Researcher: The target is a bacterial ASCH domain-containing protein: MRTSASKTQTRVARWTPTLAKTRALSLRQPWAWLVVNGYKDIENRSWRTNHRGPLLIHASSTRTDFTIENLAKIEKIHGVRVPQKVDIGGIVGLVDVADCLQRHSSKWYFSGNWAWVLKRPQRLPFRECKAVVGLFTPKFKKR

The starting nanobody, numbered sequentially along its chain: QVQLQESGGGLVQAGGSLRLSCAASGNISSTIYMGWYRQAPGKEREFVAAIFWDGGTSYADSVKGRFTISRDNAKNTVYLQMNSLKPEDTAVYYCASSSNGYWGQGTQVTVSS

Backbone model:
């Protein structure tokens, strides 16, 4: 398999109580997978954030963007083959929100959006939780 | 398991400087990040600064350009240099590590006008 995509090195981290209390943002798949695996360095949103530093990435249970068409576009444009099976409905990783800009040169940036600049992606073992619109602190089941 | 101990807080006039220290009992080089949070009375704890395993840093907008986070791996210590302090910076400052759920006791910073 050949990839020409720009990729930030990622690590697999462990859950800790500090990480479990970190704010999160919900992304639809395959975008969550692309972020936590170091391919997608921008999250496009219609709204600005002042949040900086650690942010958990929640993979939405919605599958509307996880389509053959989108996967084909991602491979064609970015050279990335996304797995056929990805986690949904929980936390999948962690990033550092380094900035929030009105424009950016990333191939992942779409004009007219706020670019949430994401650095230092880390994968986490999947942990189920419900999302809330916007930034939220996850609520996990005990144990 | 990493234990954290903050120090360096105190009373300072507006415009002054303080340096906070966070001594860790374990190796901090494998931690995703070490950071500082602060909490004023009646307010939520808020993010101040973080230093990541690769040496990269992030700052809250309210402190960017005035505060500098740094790390001495040999001493297992993280520092927060706070310059141009404002009364709005008054809070208890907590050191945090991504590798545990344990906060330090905090160190009080009071900035008088």
């Amino acid at each position: 398999m050949r990839t020409s995509a720009s990729k930030t090195q990622t690590r697999v981290a462990r859950w800790t109580p500090t990480l479990a209390k970190t704010r999160a943002l919900s992304l639809r798949q395959p975008w969550a997978w692309l972020v936590v695996n170091g391919y997608k360095d921008i999250e496009n949103r219609s709204w600005r954030t002042n949040h900086r530093g650690p942010l958990l990435i929640h993979a939405s249970s919605t599958r509307t963007d996880f389509t053959i068409e989108n996967l084909a576009k991602i491979e064609k444009i970015h050279g990335v083959r996304v797995p056929q099976k990805v986690d949904i409905g929980g936390i999948v990783g962690l990033v550092d929100v380094a900035d929030c800009l009105q424009r950016h040169s990333s191939k992942w940036y779409f004009s007219g959006n706020w670019a949430w600049v994401l650095k230092r992606p880390q994968r986490l073992p999947f942990r189920e939780c419900k999302a809330v619109v916007g930034l939220f602190t996850p609520k996990f089941k005990k144990r | 398991q990493v234990q954290l101990q903050e120090s360096g807080g105190g009373l300072v006039q507006a415009g002054g400087s303080l340096r906070l220290s966070c001594a860790a009992s374990g190796n901090i080089s494998s931690t995703i990040y070490m950071g500082w949070y602060r909490q004023a009375p009646g307010k939520e704890r808020e993010f101040v600064a973080a230093i990541f395993w690769d040496g990269g840093t992030s700052y809250a907008d309210s402190v960017k350009g005035r505060f500098t986070i740094s790390r001495d791996n040999a001493k297992n210590t993280v520092y927060l240099q706070m310059n141009s302090l404002k009364p709005e910076d008054t809070a208890v400052y907590y050191c945090a590590s991504s590798s545990n759920g344990y906060w330090g006791q905090g160190t009080q910073v009071t900035v008088s006008s």

Modeller: The structures are computer models, and every effect on binding is predicted from them rather than measured.

Researcher: The first step changes the binder's CDR2: methionine in place of Phe52, and asparagine in place of both Asp54 and Thr57. What do those residues touch?

Modeller: Phe52 rests against the target's Pro54, Asp96 and Arg120. Asp54 forms a salt bridge with that arginine, and Thr57 grazes it. The variant is predicted to bind far more weakly, with no reliable pose. Losing the ring or the negative charge could be responsible, but the swaps come together. The starting design stays.

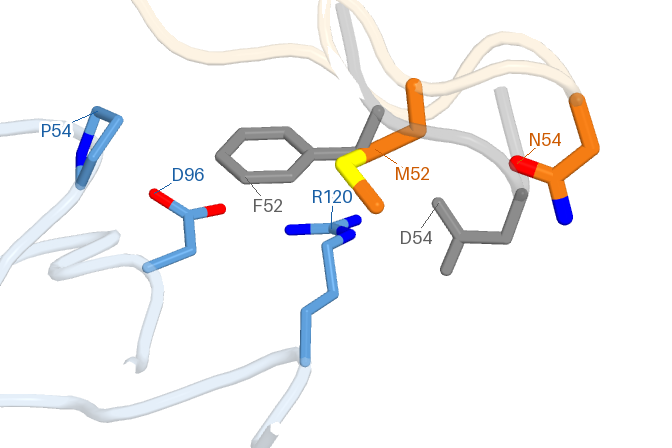
Methionine in place of Phe52 and asparagine in place of Asp54, overlaid on the earlier pose near target Pro54, Asp96 and Arg120, with old side chains gray, new ones orange and target residues blue. The close-ups each come from a single predicted structure, whose polar contacts are dashed; the description keeps to bonds found in a majority of the models.

Researcher: What about threonine in place of Ser99, a CDR3 residue that just brushes the target's Thr16?

Modeller: Predicted affinity is much lower, so serine stays. Threonine makes the same faint contact, and the interface offers no explanation for so large a loss.

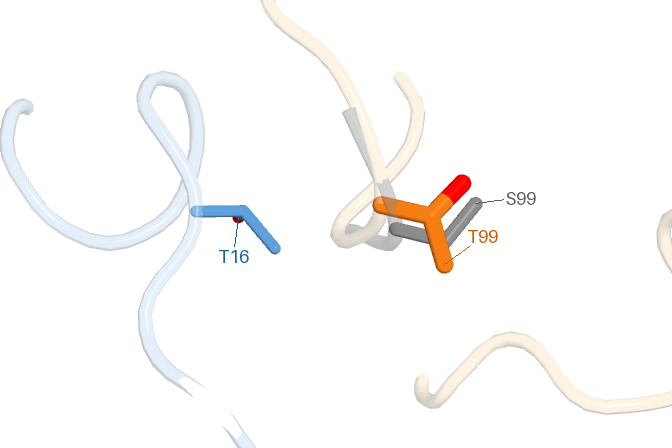
Threonine in place of Ser99, beside target Thr16.

Researcher: The binder's Ser58 hydrogen-bonds to the target's Asp96. What happens with alanine in place of Ser58?

Modeller: That is predicted to diminish binding sharply, and the variant has no dependable pose. Alanine is serine without the hydroxyl, so the bond to the aspartate probably matters. The starting design is still the best design so far.

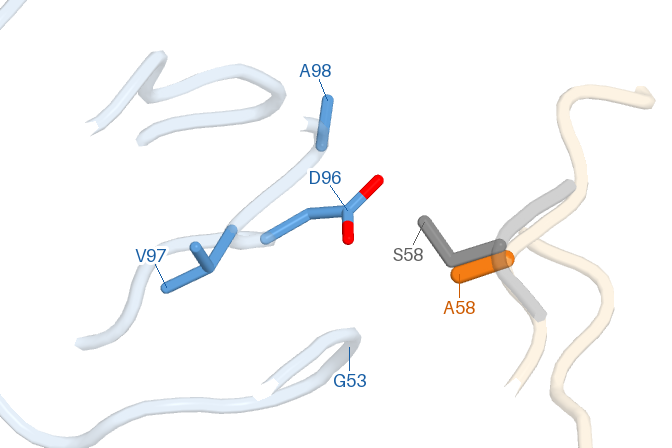
Alanine in place of Ser58, with target Gly53, Asp96, Val97 and Ala98.

Researcher: Next come tyrosine in place of Phe52, the ring against target Pro54, Asp96 and Arg120, and aspartate in place of Tyr59, which skims target Arg52.

Modeller: The pair gives a predicted gain and becomes the best design so far. Tyr52 keeps the packing against target Asp96 and Arg120 and adds a hydrogen bond to Asp96, though the Pro54 contact drops away. Asp59 still only skims target Arg52. The new hydroxyl is a plausible cause, but an acid near an arginine might also contribute.

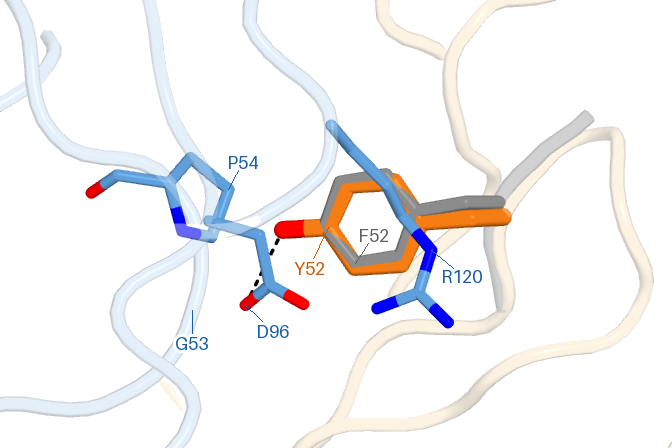
Tyrosine in place of Phe52, with target Gly53, Pro54, Asp96 and Arg120.

Researcher: Now the binder's Tyr52 and Ser58 both hydrogen-bond to target Asp96. What about phenylalanine in place of Tyr52, with arginine in place of Ser58?

Modeller: Predicted affinity is lower, and neither swap is kept. Phe52 packs as tyrosine did but cannot make the hydrogen bond. Arg58 forms a salt bridge with target Asp96 and lies against Arg52 and Ala98, while approaching the like charge of Arg120. Either the missing hydroxyl or that repulsion could account for the loss.

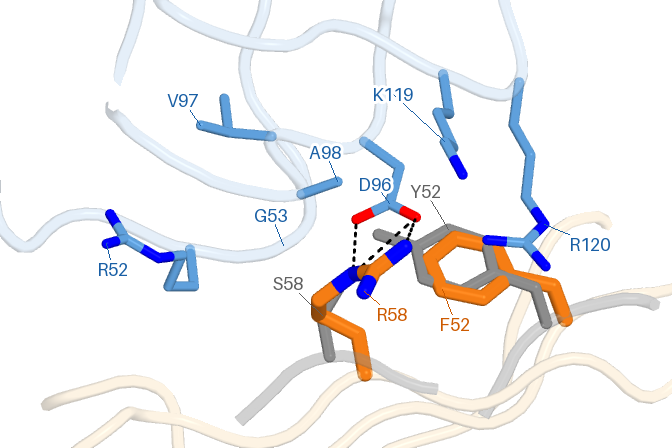
Arginine in place of Ser58 and phenylalanine in place of Tyr52, with target Arg52, Asp96, Ala98 and Arg120.

Researcher: The next step has tryptophan in place of Ile32, arginine in place of Ser58 and aspartate in place of Ser98. What are the old contacts?

Modeller: Ile32, in CDR1, touches the target's Ala13, Leu94 and Gln122. Ser58 bonds to target Asp96, and Ser98 has a backbone hydrogen bond to target Thr16. Together the swaps are predicted to boost binding, and all carry forward.

Trp32 spreads over target Val12, Pro54, Leu94, Val95, Asp96, Arg120 and Gln122, and hydrogen-bonds to Arg120's backbone. Arg58 makes its salt bridge to Asp96, despite the nearby positive charges of target Lys119 and Arg120. Asp98 keeps the backbone bond and packs against target Val12 and Leu19. Elsewhere, the binder's Asn100 gains contact with target Thr18, while Ser97 loses its bond there and Asp54 stops packing against target Arg120. The broad indole contact looks useful, though this step cannot divide the credit.

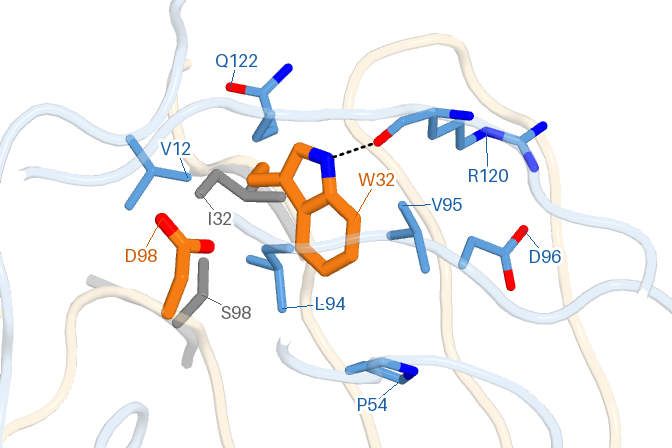
Tryptophan in place of Ile32 and aspartate in place of Ser98, with target Val12, Pro54, Leu94, Arg120 and Gln122.

Researcher: And asparagine in place of Arg58, the partner in that salt bridge to target Asp96?

Modeller: It is predicted to bind more weakly, so Arg58 stays. Asn58 hydrogen-bonds to target Asp96 and the backbone of Val97, and the binder's Asp54 packs against target Arg120 again. But the charge pairing and the contacts with target Arg52 and Ala98 are gone. These apparently outweigh the cost of having positive neighbours.

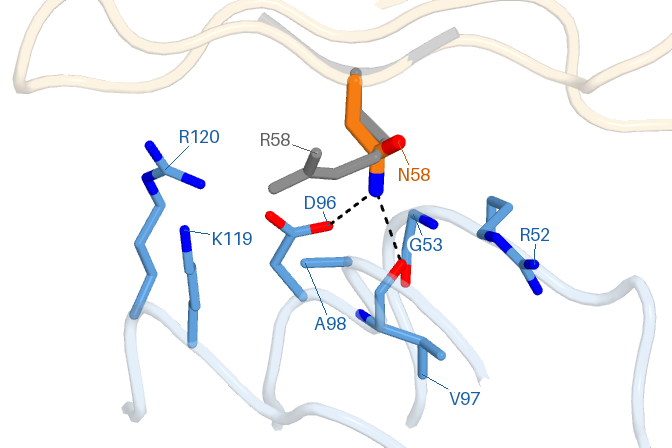
Asparagine in place of Arg58, with target Arg52, Asp96, Val97, Ala98 and Arg120.

Researcher: How about valine in place of Trp32, which covers the target's surface around Pro54, Leu94 and Gln122?

Modeller: That brings a large predicted loss, with no convincing pose, and tryptophan is retained. Valine probably cannot span the patch, and its side chain cannot hydrogen-bond to the backbone of target Arg120. Still, the earlier isoleucine supported a pose, so the ring is not required in every background.

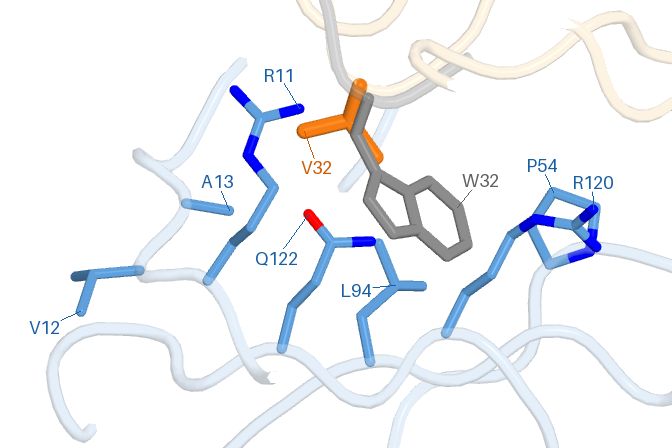
Valine in place of Trp32, with target Val12, Pro54, Leu94, Arg120 and Gln122.

Researcher: Then arginine in place of Tyr33, serine in place of Gly56 and isoleucine in place of Ser97?

Modeller: Tyr33 leans on the target's Pro54, while Gly56 and Ser97 only graze target Arg120 and Thr18, respectively. Predicted affinity falls steeply, no pose is trustworthy, and the set is dropped. Aromatic rings pack well against proline, so losing Tyr33 is a reasonable suspect, although the other swaps add bulk close to the target.

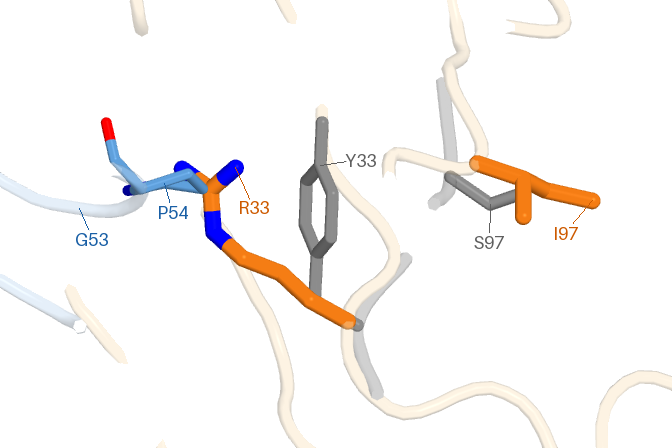
Arginine in place of Tyr33 and isoleucine in place of Ser97, overlaid on the earlier pose with target Gly53 and Pro54.

Researcher: Back in CDR2, what about arginine in place of Tyr52, asparagine in place of Asp54 and isoleucine in place of Asp59?

Modeller: Tyr52 bonds to target Asp96 and packs against Arg120, Asp54 pairs with Arg120's charge, and Asp59 brushes target Arg52. The combination is predicted to bind much more weakly and is discarded. Without a reliable pose I can only infer the cause, but removing acids and adding a positive charge beside target arginines seems unfavorable.

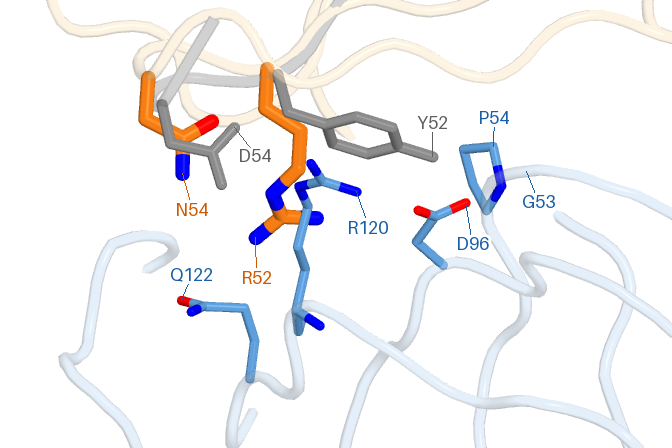
Arginine in place of Tyr52 and asparagine in place of Asp54, overlaid on the earlier pose near target Pro54, Asp96 and Arg120.

Researcher: In CDR3, Asn100 hydrogen-bonds to target Thr18 and packs against it. What does tyrosine in place of Asn100 do?

Modeller: It is predicted to bind more tightly, making this the best design so far. Tyr100 shows only a backbone hydrogen bond to target Thr18, so the contacts do not explain the gain.

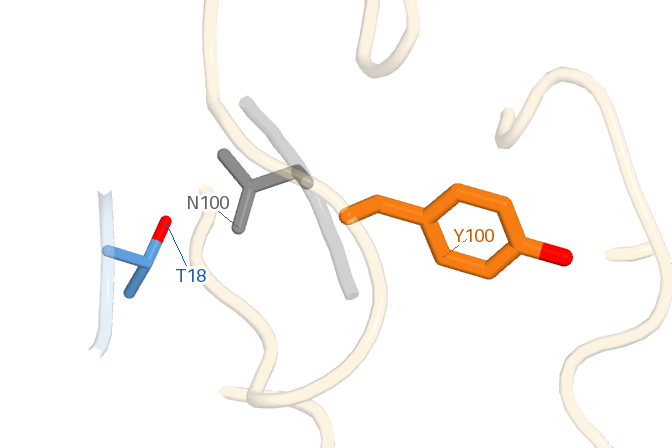
Tyrosine in place of Asn100, beside target Thr18.

Researcher: Next are leucine in place of Tyr52, serine in place of Asp59 and lysine in place of Ser99.

Modeller: Tyr52 sits against target Asp96 and Arg120, while Asp59 and Ser99 lightly touch target Arg52 and Thr16, respectively. The predicted loss is large, the pose is uncertain, and none is kept. Leucine lacks both ring and hydroxyl, but changing Ser99 alone was costly earlier, so the blame may be shared.

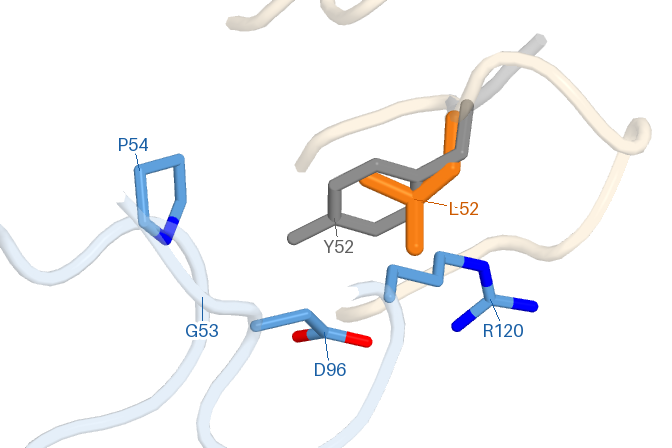
Leucine in place of Tyr52, overlaid on the earlier pose with target Gly53, Pro54, Asp96 and Arg120.

Researcher: What about just tryptophan in place of Tyr52, at that same contact with target Asp96 and Arg120?

Modeller: This is predicted to diminish binding greatly, leaving no credible pose, so tyrosine stays. Being aromatic is evidently not enough. The site seems to accommodate a phenylalanine-sized ring, whereas the indole may be too wide and cannot put a donor where tyrosine's hydroxyl sits.

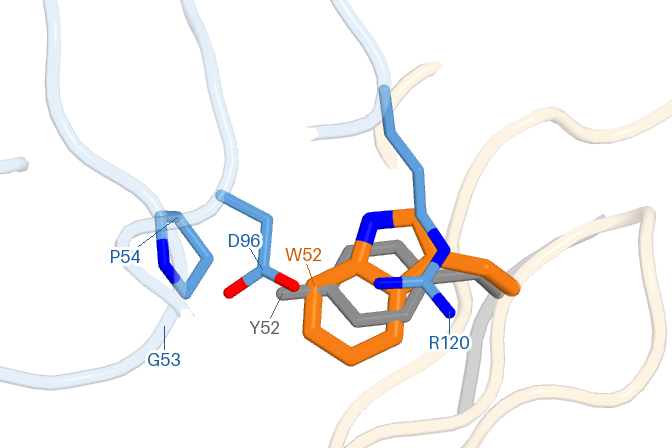
Tryptophan in place of Tyr52, with target Gly53, Pro54, Asp96 and Arg120.

Researcher: The binder's Ala50 and Ala96 have only glancing contact with target Pro54 and Thr18, respectively. What about leucine in place of Ala50 and methionine in place of Ala96?

Modeller: Predicted affinity is far lower, with no settled pose, and both alanines remain. A light contact need not mean spare room: either larger side chain might crowd the interface or the binder's own residues.

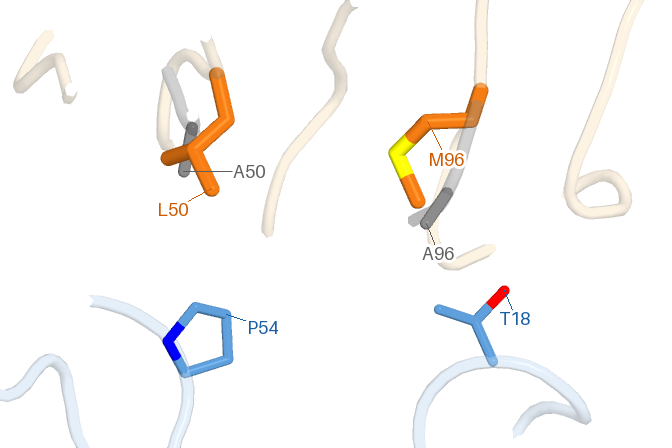
Methionine in place of Ala96 and leucine in place of Ala50, with target Thr18 and Pro54.

Researcher: And tryptophan in place of Ser30, with glutamine in place of Trp53?

Modeller: Ser30 has a backbone hydrogen bond to target Arg11, and Trp53 packs against target Arg11 and Arg120. The pair is predicted to bind far more weakly, lacks a dependable pose and is set aside. An indole is a good partner for arginine's flat, charged group, which glutamine may not match. Bulk at position 30 could also interfere.

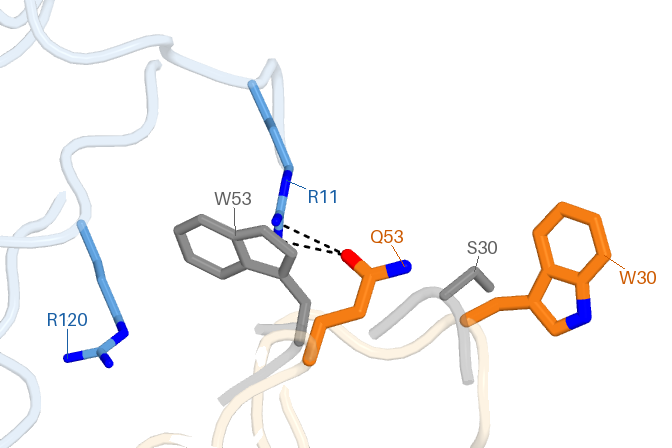
Glutamine in place of Trp53 and tryptophan in place of Ser30, with target Arg11 and Arg120.

Researcher: What about glutamate in place of Trp53, facing those target arginines, and asparagine in place of Asp98, which contacts target Thr16 and Leu19?

Modeller: There is a large predicted loss and no reliable pose, so neither carries forward. Glutamate offers the opposite charge to the arginines, yet perhaps cannot replace the ring's packing. Neither step at position 53 isolates it, and neutralizing Asp98 may matter too.

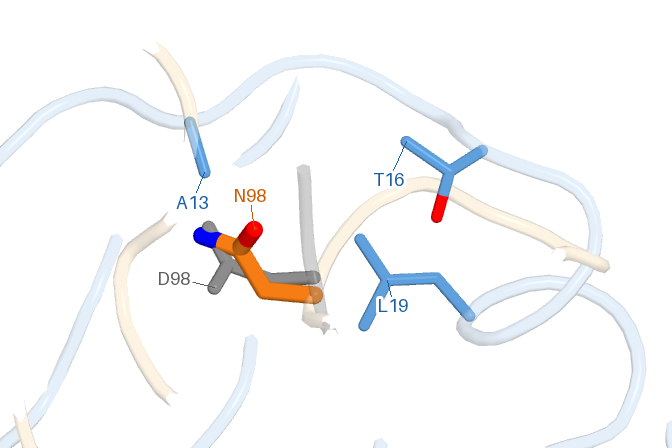
Asparagine in place of Asp98, overlaid on the earlier pose with target Ala13, Thr16 and Leu19.

Researcher: The binder's Gly101 just reaches target Pro17 and Thr18. How does serine in place of Gly101 fare?

Modeller: Predicted affinity is lower, and glycine stays. Ser101 actually gains hydrogen bonds to target Thr16 and the backbone of Thr18, and packs against Pro17 and Thr18. Those contacts do not explain a loss; the loop may need glycine's backbone freedom.

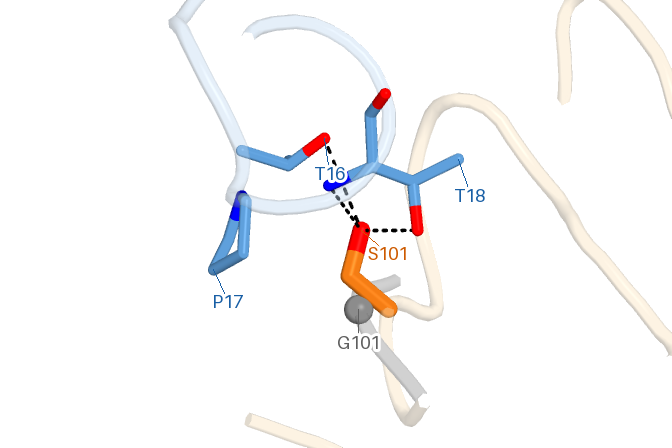
Serine in place of Gly101, with target Thr16, Pro17 and Thr18.

Researcher: And leucine in place of Gly101, beside target Pro17 and Thr18, with glutamine in place of Asp59, at the edge of target Arg52?

Modeller: Together they are predicted to diminish binding substantially, and are not kept. Leu101 packs against target Pro17, while Gln59 remains peripheral. This fits a preference for glycine, though the lost charge at position 59 could contribute.

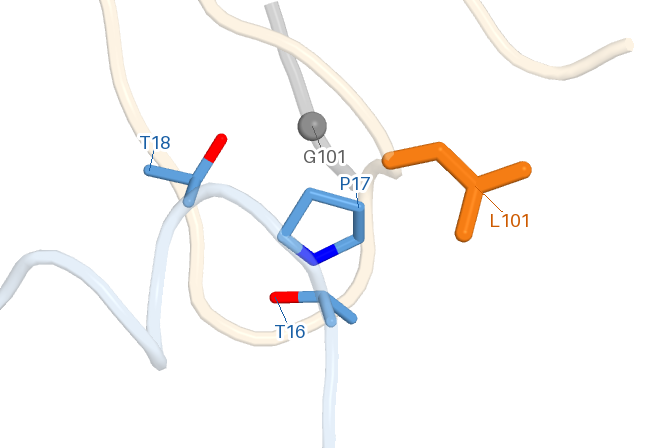
Leucine in place of Gly101, with target Thr16, Pro17 and Thr18.

Researcher: Which design comes out best overall?

Modeller: The one carrying Trp32, Tyr52, Arg58, Asp59, Asp98 and Tyr100. It is predicted to bind far more tightly than the start, with a confidently modelled interface.

Its sequence is: QVQLQESGGGLVQAGGSLRLSCAASGNISSTWYMGWYRQAPGKEREFVAAIYWDGGTRDADSVKGRFTISRDNAKNTVYLQMNSLKPEDTAVYYCASDSYGYWGQGTQVTVSS

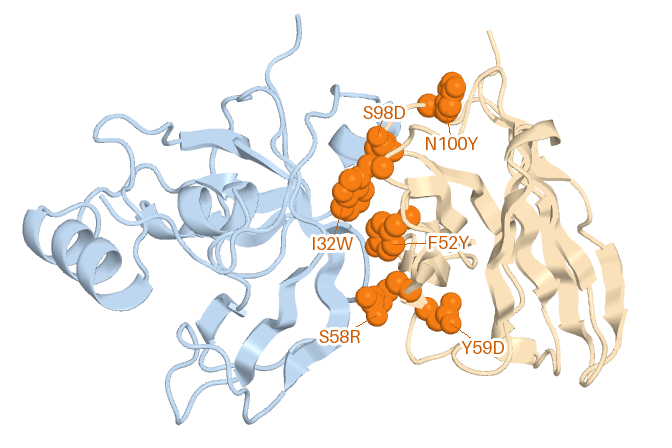
The final complex, with the target pale blue, the binder pale orange and side chains that differ from the start as orange spheres.

Researcher: So what does this target want from a binder?

Modeller: The predictions favor aromatic packing around the target's Pro54, Asp96 and Arg120, backed by polar partners. On the binder, that means a broad tryptophan at 32, tyrosine at 52 hydrogen-bonding to target Asp96, and arginine at 58 pairing with the same aspartate. Tyr33 and framework Phe47 cover target Pro54, Trp53 lies against target Arg11 and Arg120, and Asp54 balances Arg120's charge, though these residues are never changed singly. In CDR3, Asp98 and Tyr100 make backbone bonds to target Thr16 and Thr18.

The predictions argue against valine at binder position 32, tryptophan at 52, alanine at 58, and enlarging Ser99 or Gly101. Less certainly, they disfavor bulk at Ala50 and Ala96, and removing the acids near the target's arginines.